A glutamate set in a helix, between a proline and a leucine, is the most distinctive residue of this site on the UPF0146 protein BRC83_07205. Loops carrying arginines, leucines and glycines make up much of the rest.

The target sequence: MRRDTRDALAARLRRFDRLVEVGIGRRTDLAAALADAGATVVATDLRERPVPPGVTFVRDDVTDPDPSVYAGADAVYALNLPPELHRPARDAALAADAAFLFTTLGAEPPAVPAASETLPGETLYRAGRDPMPENP

The starting design, an 80-residue minibinder: MEEYSFENNRHIVKNEGYELQVWMDGDYVRVKPFISGKTDEFRYPRKFVREVMEVELERYYEDTEEYEKMLDEIVDDLLQ

Structure prediction before any mutation:
């Protein structure tokens, strides 16, 4: 991930104390940056994945989620999320009363209603329980 | 276990009750994931073939070496 893109995503996610990343895959640098900044970060994937120090990994299928994985999260986020997972990931966040933030695979529009923000090299989408803008 | 086959011009990957089918349809790559008994079909412009396969295929392989081998082979075939 480009450094400016990662820094922009981290800036938007730093307001959350407890985060769950859905589908971490092999891209771990954002989760590492958030953990280094003091957040509690749980990373999930359908398959076992190595994760950076300071990040907790839990195997979970977001289409049949274990609620205990998401309980207490302030936000659920996902990067390059495939469209078949947009609704399941949003639903997991809603069930935990968490915000849901994501970027989309293939620059496709979201498959769920979402607000958007343009970042360097990405579009960040927000759905689920989003806090009001900090500085209206 | 990961199982790969190529049938009726489709690349088919299965793992533990999950199935992915991928094929080219003109200028689009088509992706049909079978997850928890549900399936939909998605399409992406040809220029996204590698990006799409990197993300979709990764969900089916735990071993990095096998993942990278299969990724290269499937992408090369799709882009022929």
């Amino acid at each position: 991930m480009r450094r400016d893109t990662r820094d922009a995503l981290a800036a938007r996610l730093r307001r959350f104390d407890r985060l769950v990343e859905v589908g971490i895959g092999r891209r771990t640098d954002l989760a590492a940056a958030l953990a280094d900044a003091g957040a509690t970060v749980v990373a999930t994937d359908l398959r076992e994945r190595p994760v950076p120090p300071g990040v907790t990994f839990v195997r979970d299928d977001v289409t049949d989620p274990d609620p205990s994985v998401y309980a207490g999260a302030d936000a659920v986020y996902a990067l390059n999320l495939p469209p078949e997972l947009h609704r399941p990931a949003r639903d997991a966040a809603l069930a935990a009363d968490a915000a849901f933030l994501f970027t989309t695979l293939g620059a496709e529009p979201p498959a769920v209603p979402a607000a958007s923000e343009t970042l360097p090299g990405e579009t960040l989408y927000r759905a689920g329980r989003d806090p009001m803008p900090e500085n209206p | 276990m990961e199982e790969y086959s190529f049938e009726n011009n489709r690349h088919i990957v299965k793992n533990e009750g999950y199935e992915l089918q991928v094929w080219m349809d003109g200028d689009y790559v088509r992706v049909k994931p079978f997850i928890s008994g549900k399936t939909d079909e998605f399409r992406y412009p040809r220029k996204f073939v590698r990006e799409v396969m990197e993300v979709e295929l990764e969900r089916y392989y735990e071993d990095t070496e096998e993942y990278e081998k299969m990724l290269d082979e499937i992408v090369d075939d799709l882009l022929q």

All structures and binding effects here are computed predictions, and none is an experimental finding. Each variant is made from the best design so far, called the incumbent, and compared with it. Substitutions are always in the binder.

What verdict would you give Y to R at position 44 together with V to N at position 55? Unfavourable; predicted binding falls steeply. The binder's strand residue Y44 rests on target P83, L105 and E108, while V55, in its first helix, meets target P82 and L105. The variant cannot be placed reliably on the target. Polar replacements probably suit this largely nonpolar patch poorly, though neither can be blamed alone.

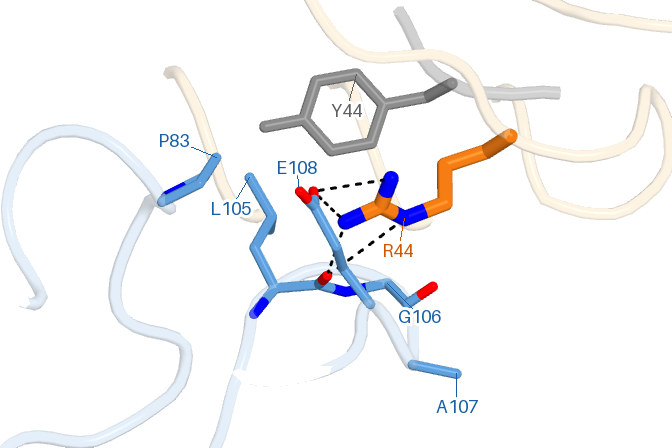
Y to R at position 44, with the old side chain gray, the new one orange, and target P83, L105, G106, A107 and E108 blue. The close-ups each come from a single predicted structure, whose polar contacts are dashed; a bond that most other predictions lack is treated as absent in the text.

Is Y to K at position 18, paired with Y to M at position 44, harmful or helpful? Very harmful, the prediction says. The binder's strand residue Y18 lies against target L46 and hydrogen-bonds to target D61. With both tyrosines replaced, no dependable binding arrangement emerges. Flexible chains may be poor stand-ins for flat rings, but the two effects cannot be separated.

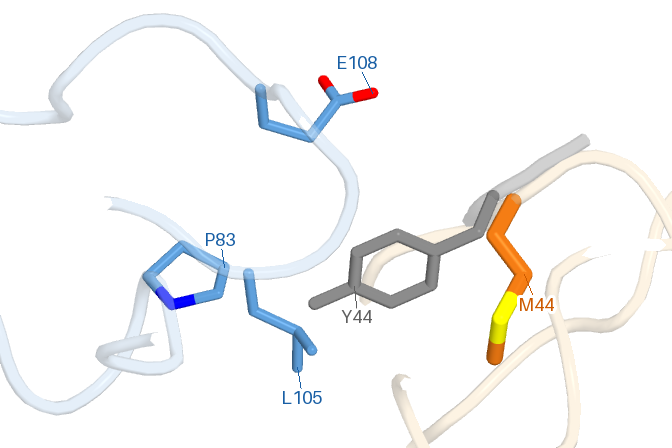
Y to M at position 44, overlaid on the incumbent's pose, with target P83, L105 and E108.

In your opinion, does F to L at position 42 push affinity up or down? Down, as modelled. From a binder strand, F42 covers target P83 and E84, and the leucine variant's placement is uncertain. Since leucine is also nonpolar, the ring's breadth or its stacking against proline may be what matters.

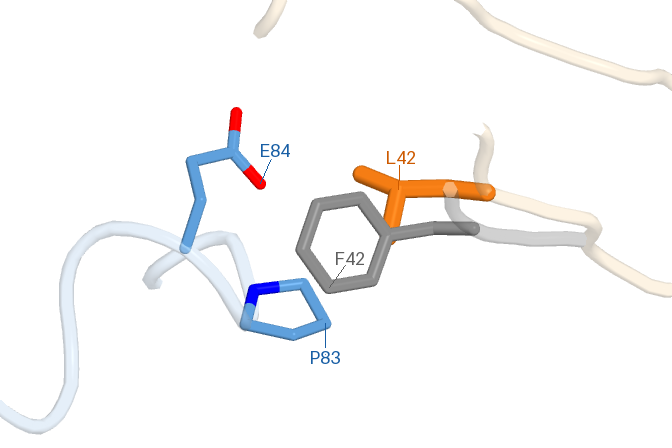
F to L at position 42, beside target P83 and E84.

If E to D at position 56 were the only difference from the incumbent, would binding remain the same? Yes, it is predicted to stay about level. In the binder's first helix, E56 touches target P82 and sits near the like charge of target E84. The shorter aspartate gives up the proline contact and keeps the charge pairing, which suggests that this contact counts for little.

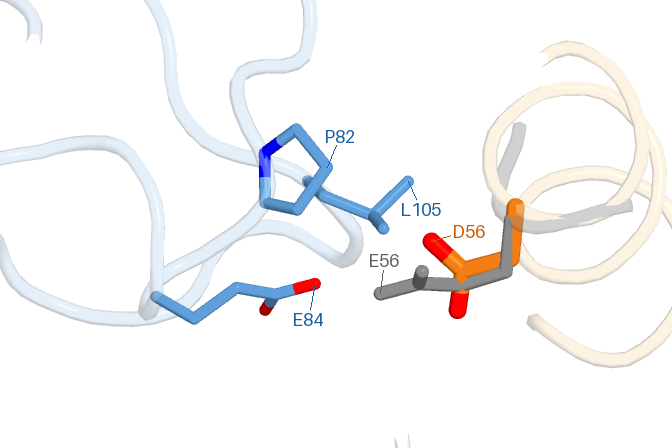
E to D at position 56, with target P82, E84 and L105.

A colleague asks whether R to K at position 59, with T to S at position 64, makes binding poorer or stronger. What is your view? Poorer, by prediction. The binder's helical R59 forms a salt bridge with target E84, leans on L85 and makes a backbone hydrogen bond to R47. In the second helix, T64 hydrogen-bonds to target R26. Both substitutions are conservative, yet the variant has no trustworthy fit, and either could be responsible.

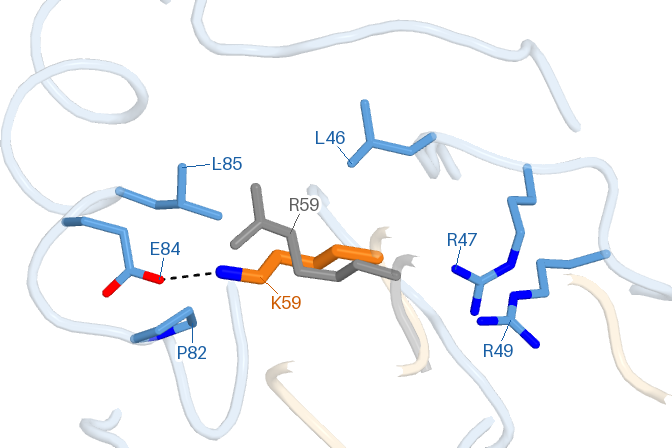
R to K at position 59, with target residues including R47, E84 and L85.

Which word fits binding after R to E at position 59: stronger or weaker? Weaker, by a wide computed margin. The charge reversal removes the basis of the salt bridge to target E84, and the complex becomes uncertain. Repulsion between the two glutamates is a likely cause.

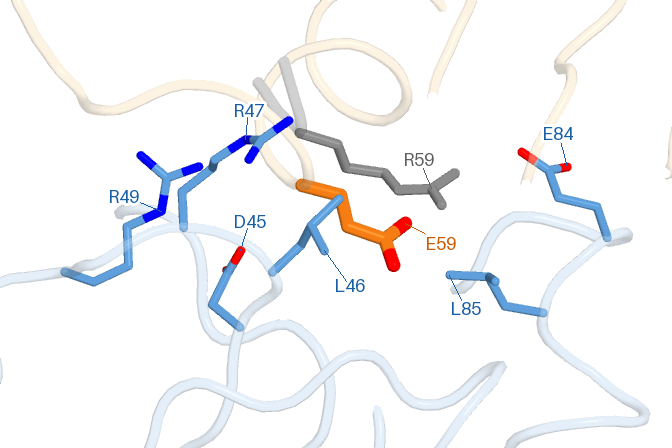
R to E at position 59, overlaid on the incumbent's pose near target R47, E84 and L85.

What is your verdict on Y to A at position 60? Favourable; predicted binding rises greatly, and this variant becomes the incumbent. Tyrosine and alanine alike only graze target R47 from the first helix. Elsewhere, binder N15 gains a backbone hydrogen bond to R47, while binder Y18 loses its bond to target D61 and binder P33 leaves target E84. These shifts do not explain so large a gain.

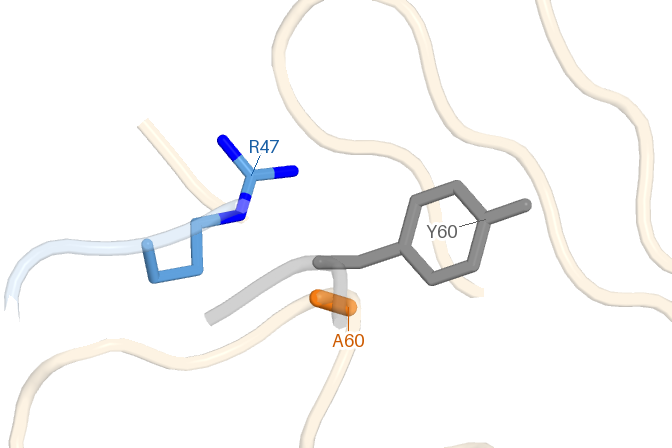
Y to A at position 60, beside target R47.

Is E to S at position 58 harmful or helpful? Harmful, apparently, to modelled binding. From the first helix, E58 lies on target G25 and R26, engaging that arginine through a salt bridge and a hydrogen bond to its backbone. Serine keeps only a backbone hydrogen bond to target R49. New contacts elsewhere, including binder D63 against R26, seem not to compensate.

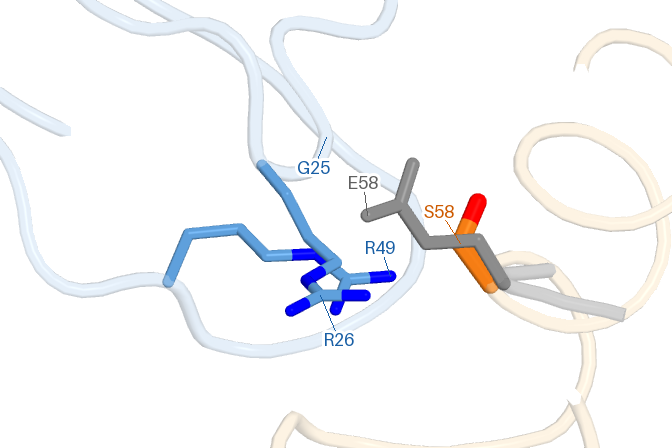
E to S at position 58, with target G25, R26 and R49.

Would you say Y to W at position 18 moves affinity up or down? Down, and sharply, in the prediction. In this incumbent, Y18 merely brushes target R47, so lost contacts hardly account for the result. The tryptophan variant cannot be positioned with confidence, perhaps because the larger ring is hard to accommodate.

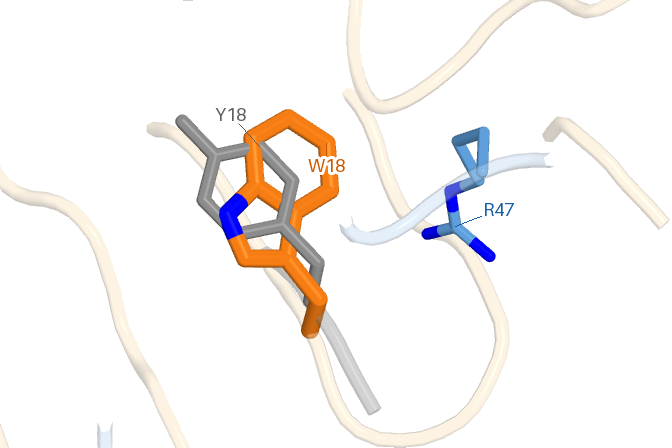
Y to W at position 18, overlaid on the incumbent's pose beside target R47.

With Y to W at position 67 as the sole difference, would binding stay the same? No, it is expected to decrease greatly. In the binder's second helix, Y67 lies against target R26, and no reliable complex is found with tryptophan. Either ring can in principle stack on arginine, so size or shape is the likelier problem.

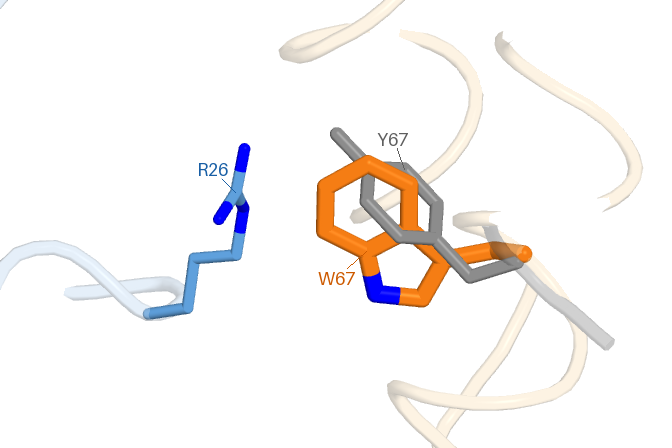
Y to W at position 67, beside target R26.

Your colleague wonders whether D to F at position 40 gives poorer or stronger binding. What do you think? Stronger, as computed, and the substitution is carried forward. On its binder strand, D40 has no steady contact with the target, whereas phenylalanine settles against target E84. The ring plausibly covers the glutamate's carbon chain while removing a nearby negative charge. Binder S36 also gains a hydrogen bond to target T63, and a backbone bond to target R47 passes from binder N15 to E16.

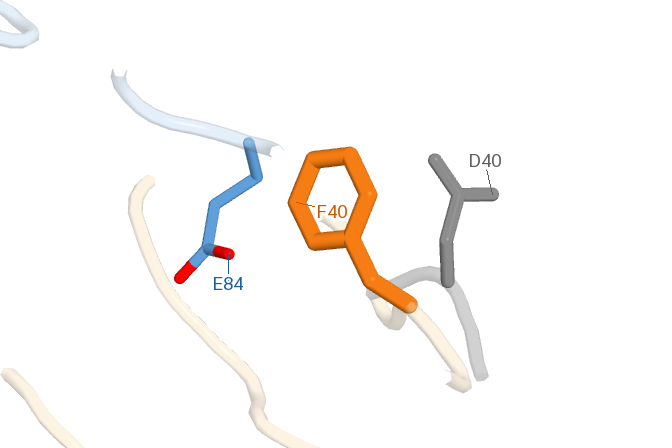
D to F at position 40, beside target E84.

Pick the word for E to S at position 58 in this new incumbent: stronger or weaker? Weaker, again, in predicted binding. Serine keeps the backbone bond to target R49 but surrenders the contacts with G25 and R26. Binder E68 forms its own salt bridge to R26, which apparently cannot replace the fuller engagement from position 58.

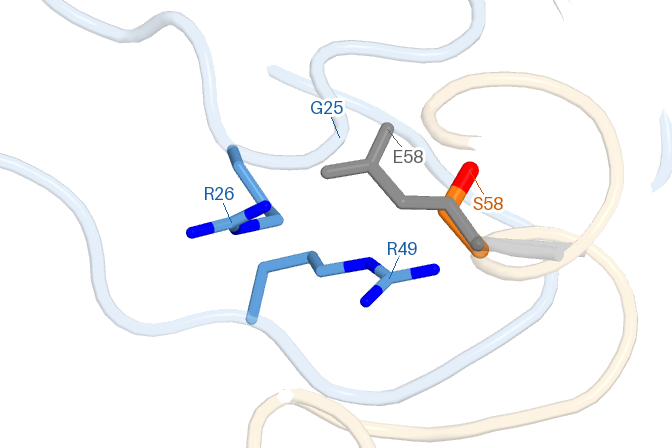
E to S at position 58, shown with target G25, R26 and R49.

What verdict would you give S to G at position 36 combined with R to M at position 59? Favourable; modelled binding goes up, and both enter the incumbent. Glycine drops the binder loop's hydrogen bond to target T63. Methionine forfeits the salt bridge to target E84, but keeps the backbone bond to R47 and rests on L85. Binder P33 and I35 now meet E84, and I35 also reaches T63, although binder Y44 and F48 lose some packing around target L105 to A107. Closer nonpolar contact near E84 may outweigh the losses, but neither substitution earns the credit alone.

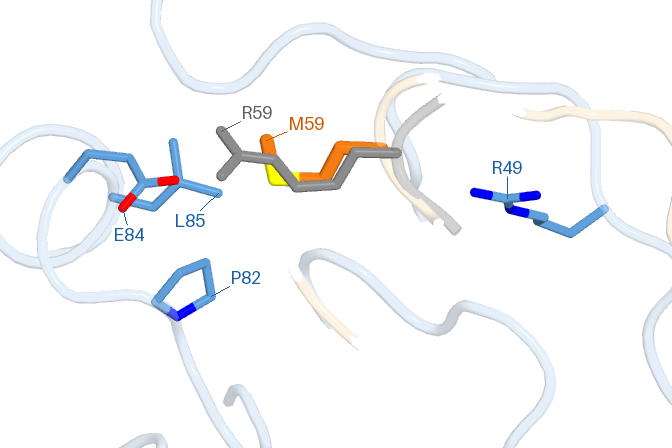
R to M at position 59, with target R49, P82, E84 and L85.

Does G to S at position 17 harm or help? It does great harm to predicted binding. This binder loop glycine scarcely reaches target L46, while serine hydrogen-bonds to target R47. However, binder N15 loses its packing against R47, E16 its backbone bond to that arginine, and M59 its contact with target L85. The loop may need a backbone shape that glycine adopts more easily.

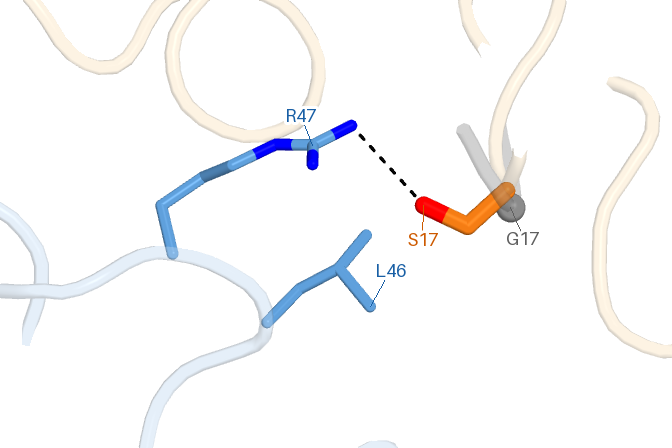
G to S at position 17, with target L46 and R47.

Which way, in your opinion, does E to I at position 56 push affinity? Far down, according to the prediction. Isoleucine removes the like charge near target E84, yet the variant has no convincing placement. The contacts do not explain this. Since aspartate is tolerated in the starting design, the position may prefer an acidic or polar side chain.

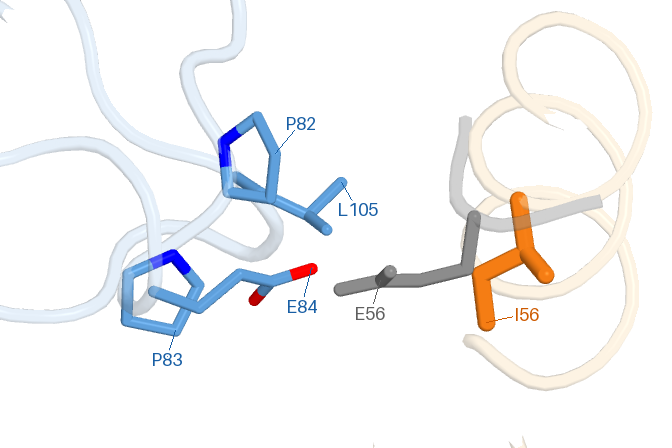
E to I at position 56, overlaid on the incumbent's pose with target P82, P83, E84 and L105.

If F to Y at position 40 and E to D at position 58 were the only differences, would binding remain the same? Yes, roughly, as computed, so the incumbent stays. Tyrosine covers target E84 as phenylalanine does. Aspartate loses contact with target G25 and the bond to the R26 backbone, but retains the R26 salt bridge and adds one to target R49. Keeping a ring and an acid seems sufficient, though opposing effects could be cancelling.

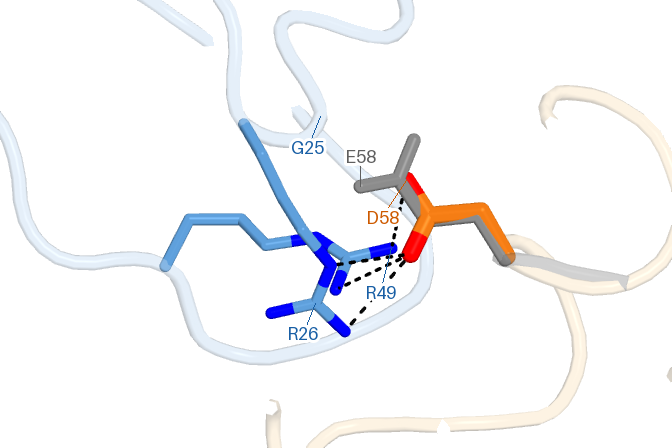
E to D at position 58, with target G25, R26 and R49.

Would you tell a colleague that V to L at position 52 makes binding poorer or stronger? Poorer, as modelled. In the first helix, V52 sits against target L105, which the leucine, despite being larger, only skims. Binder M59 also shifts from target L85 to P82. Valine's compact shape probably fits better.

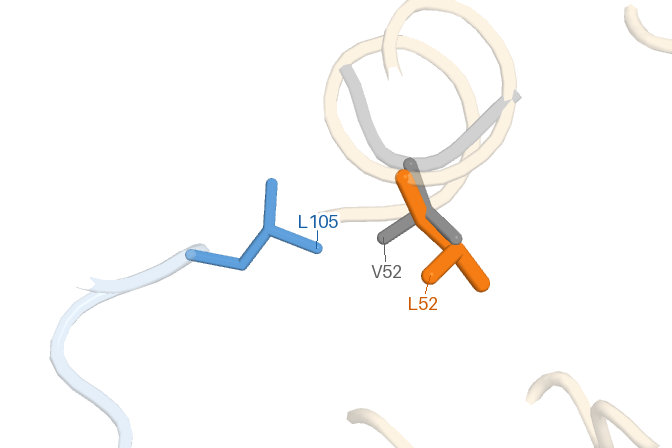
V to L at position 52, beside target L105.

The best design overall carries S to G at position 36, D to F at position 40, R to M at position 59 and Y to A at position 60. It is predicted to bind far better than the starting design, with a confidently modelled interface.

Its sequence: MEEYSFENNRHIVKNEGYELQVWMDGDYVRVKPFIGGKTFEFRYPRKFVREVMEVELEMAYEDTEEYEKMLDEIVDDLLQ

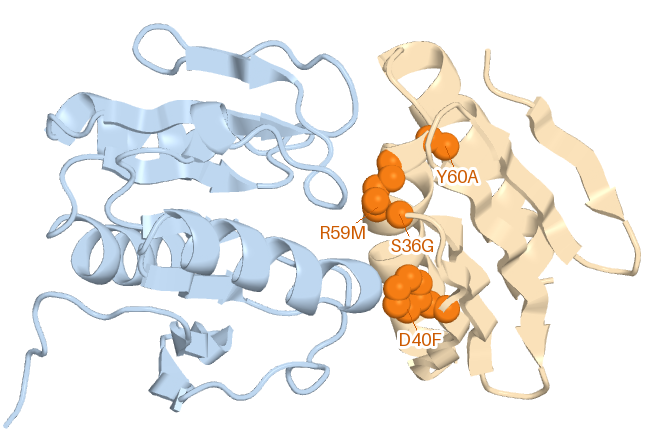
The whole final complex, with the target pale blue, the binder pale orange and the side chains that differ from the start as orange spheres.

The predictions favour a binder that covers the target's P83 to L85 stretch with nonpolar side chains: aromatic rings at binder positions 40 and 42, supported by P33, I35 and M59, the last assessed only alongside G36. Around target L105 and its neighbours, they favour compact valine at 52, with V55 and Y44 retained, although the evidence for those two comes from paired substitutions. Target R26 is best met by an acid at binder position 58 and tyrosine at 67, while target R47 and R49 are held largely through backbone hydrogen bonds.

Positions with little direct contact matter too, with glycine preferred at 17, alanine at 60 and an acid at 56. The predictions argue against glutamate at 59, serine at 17 or 58, isoleucine at 56, leucine at 42 or 52, and enlarging the tyrosines at 18 or 67 to tryptophan.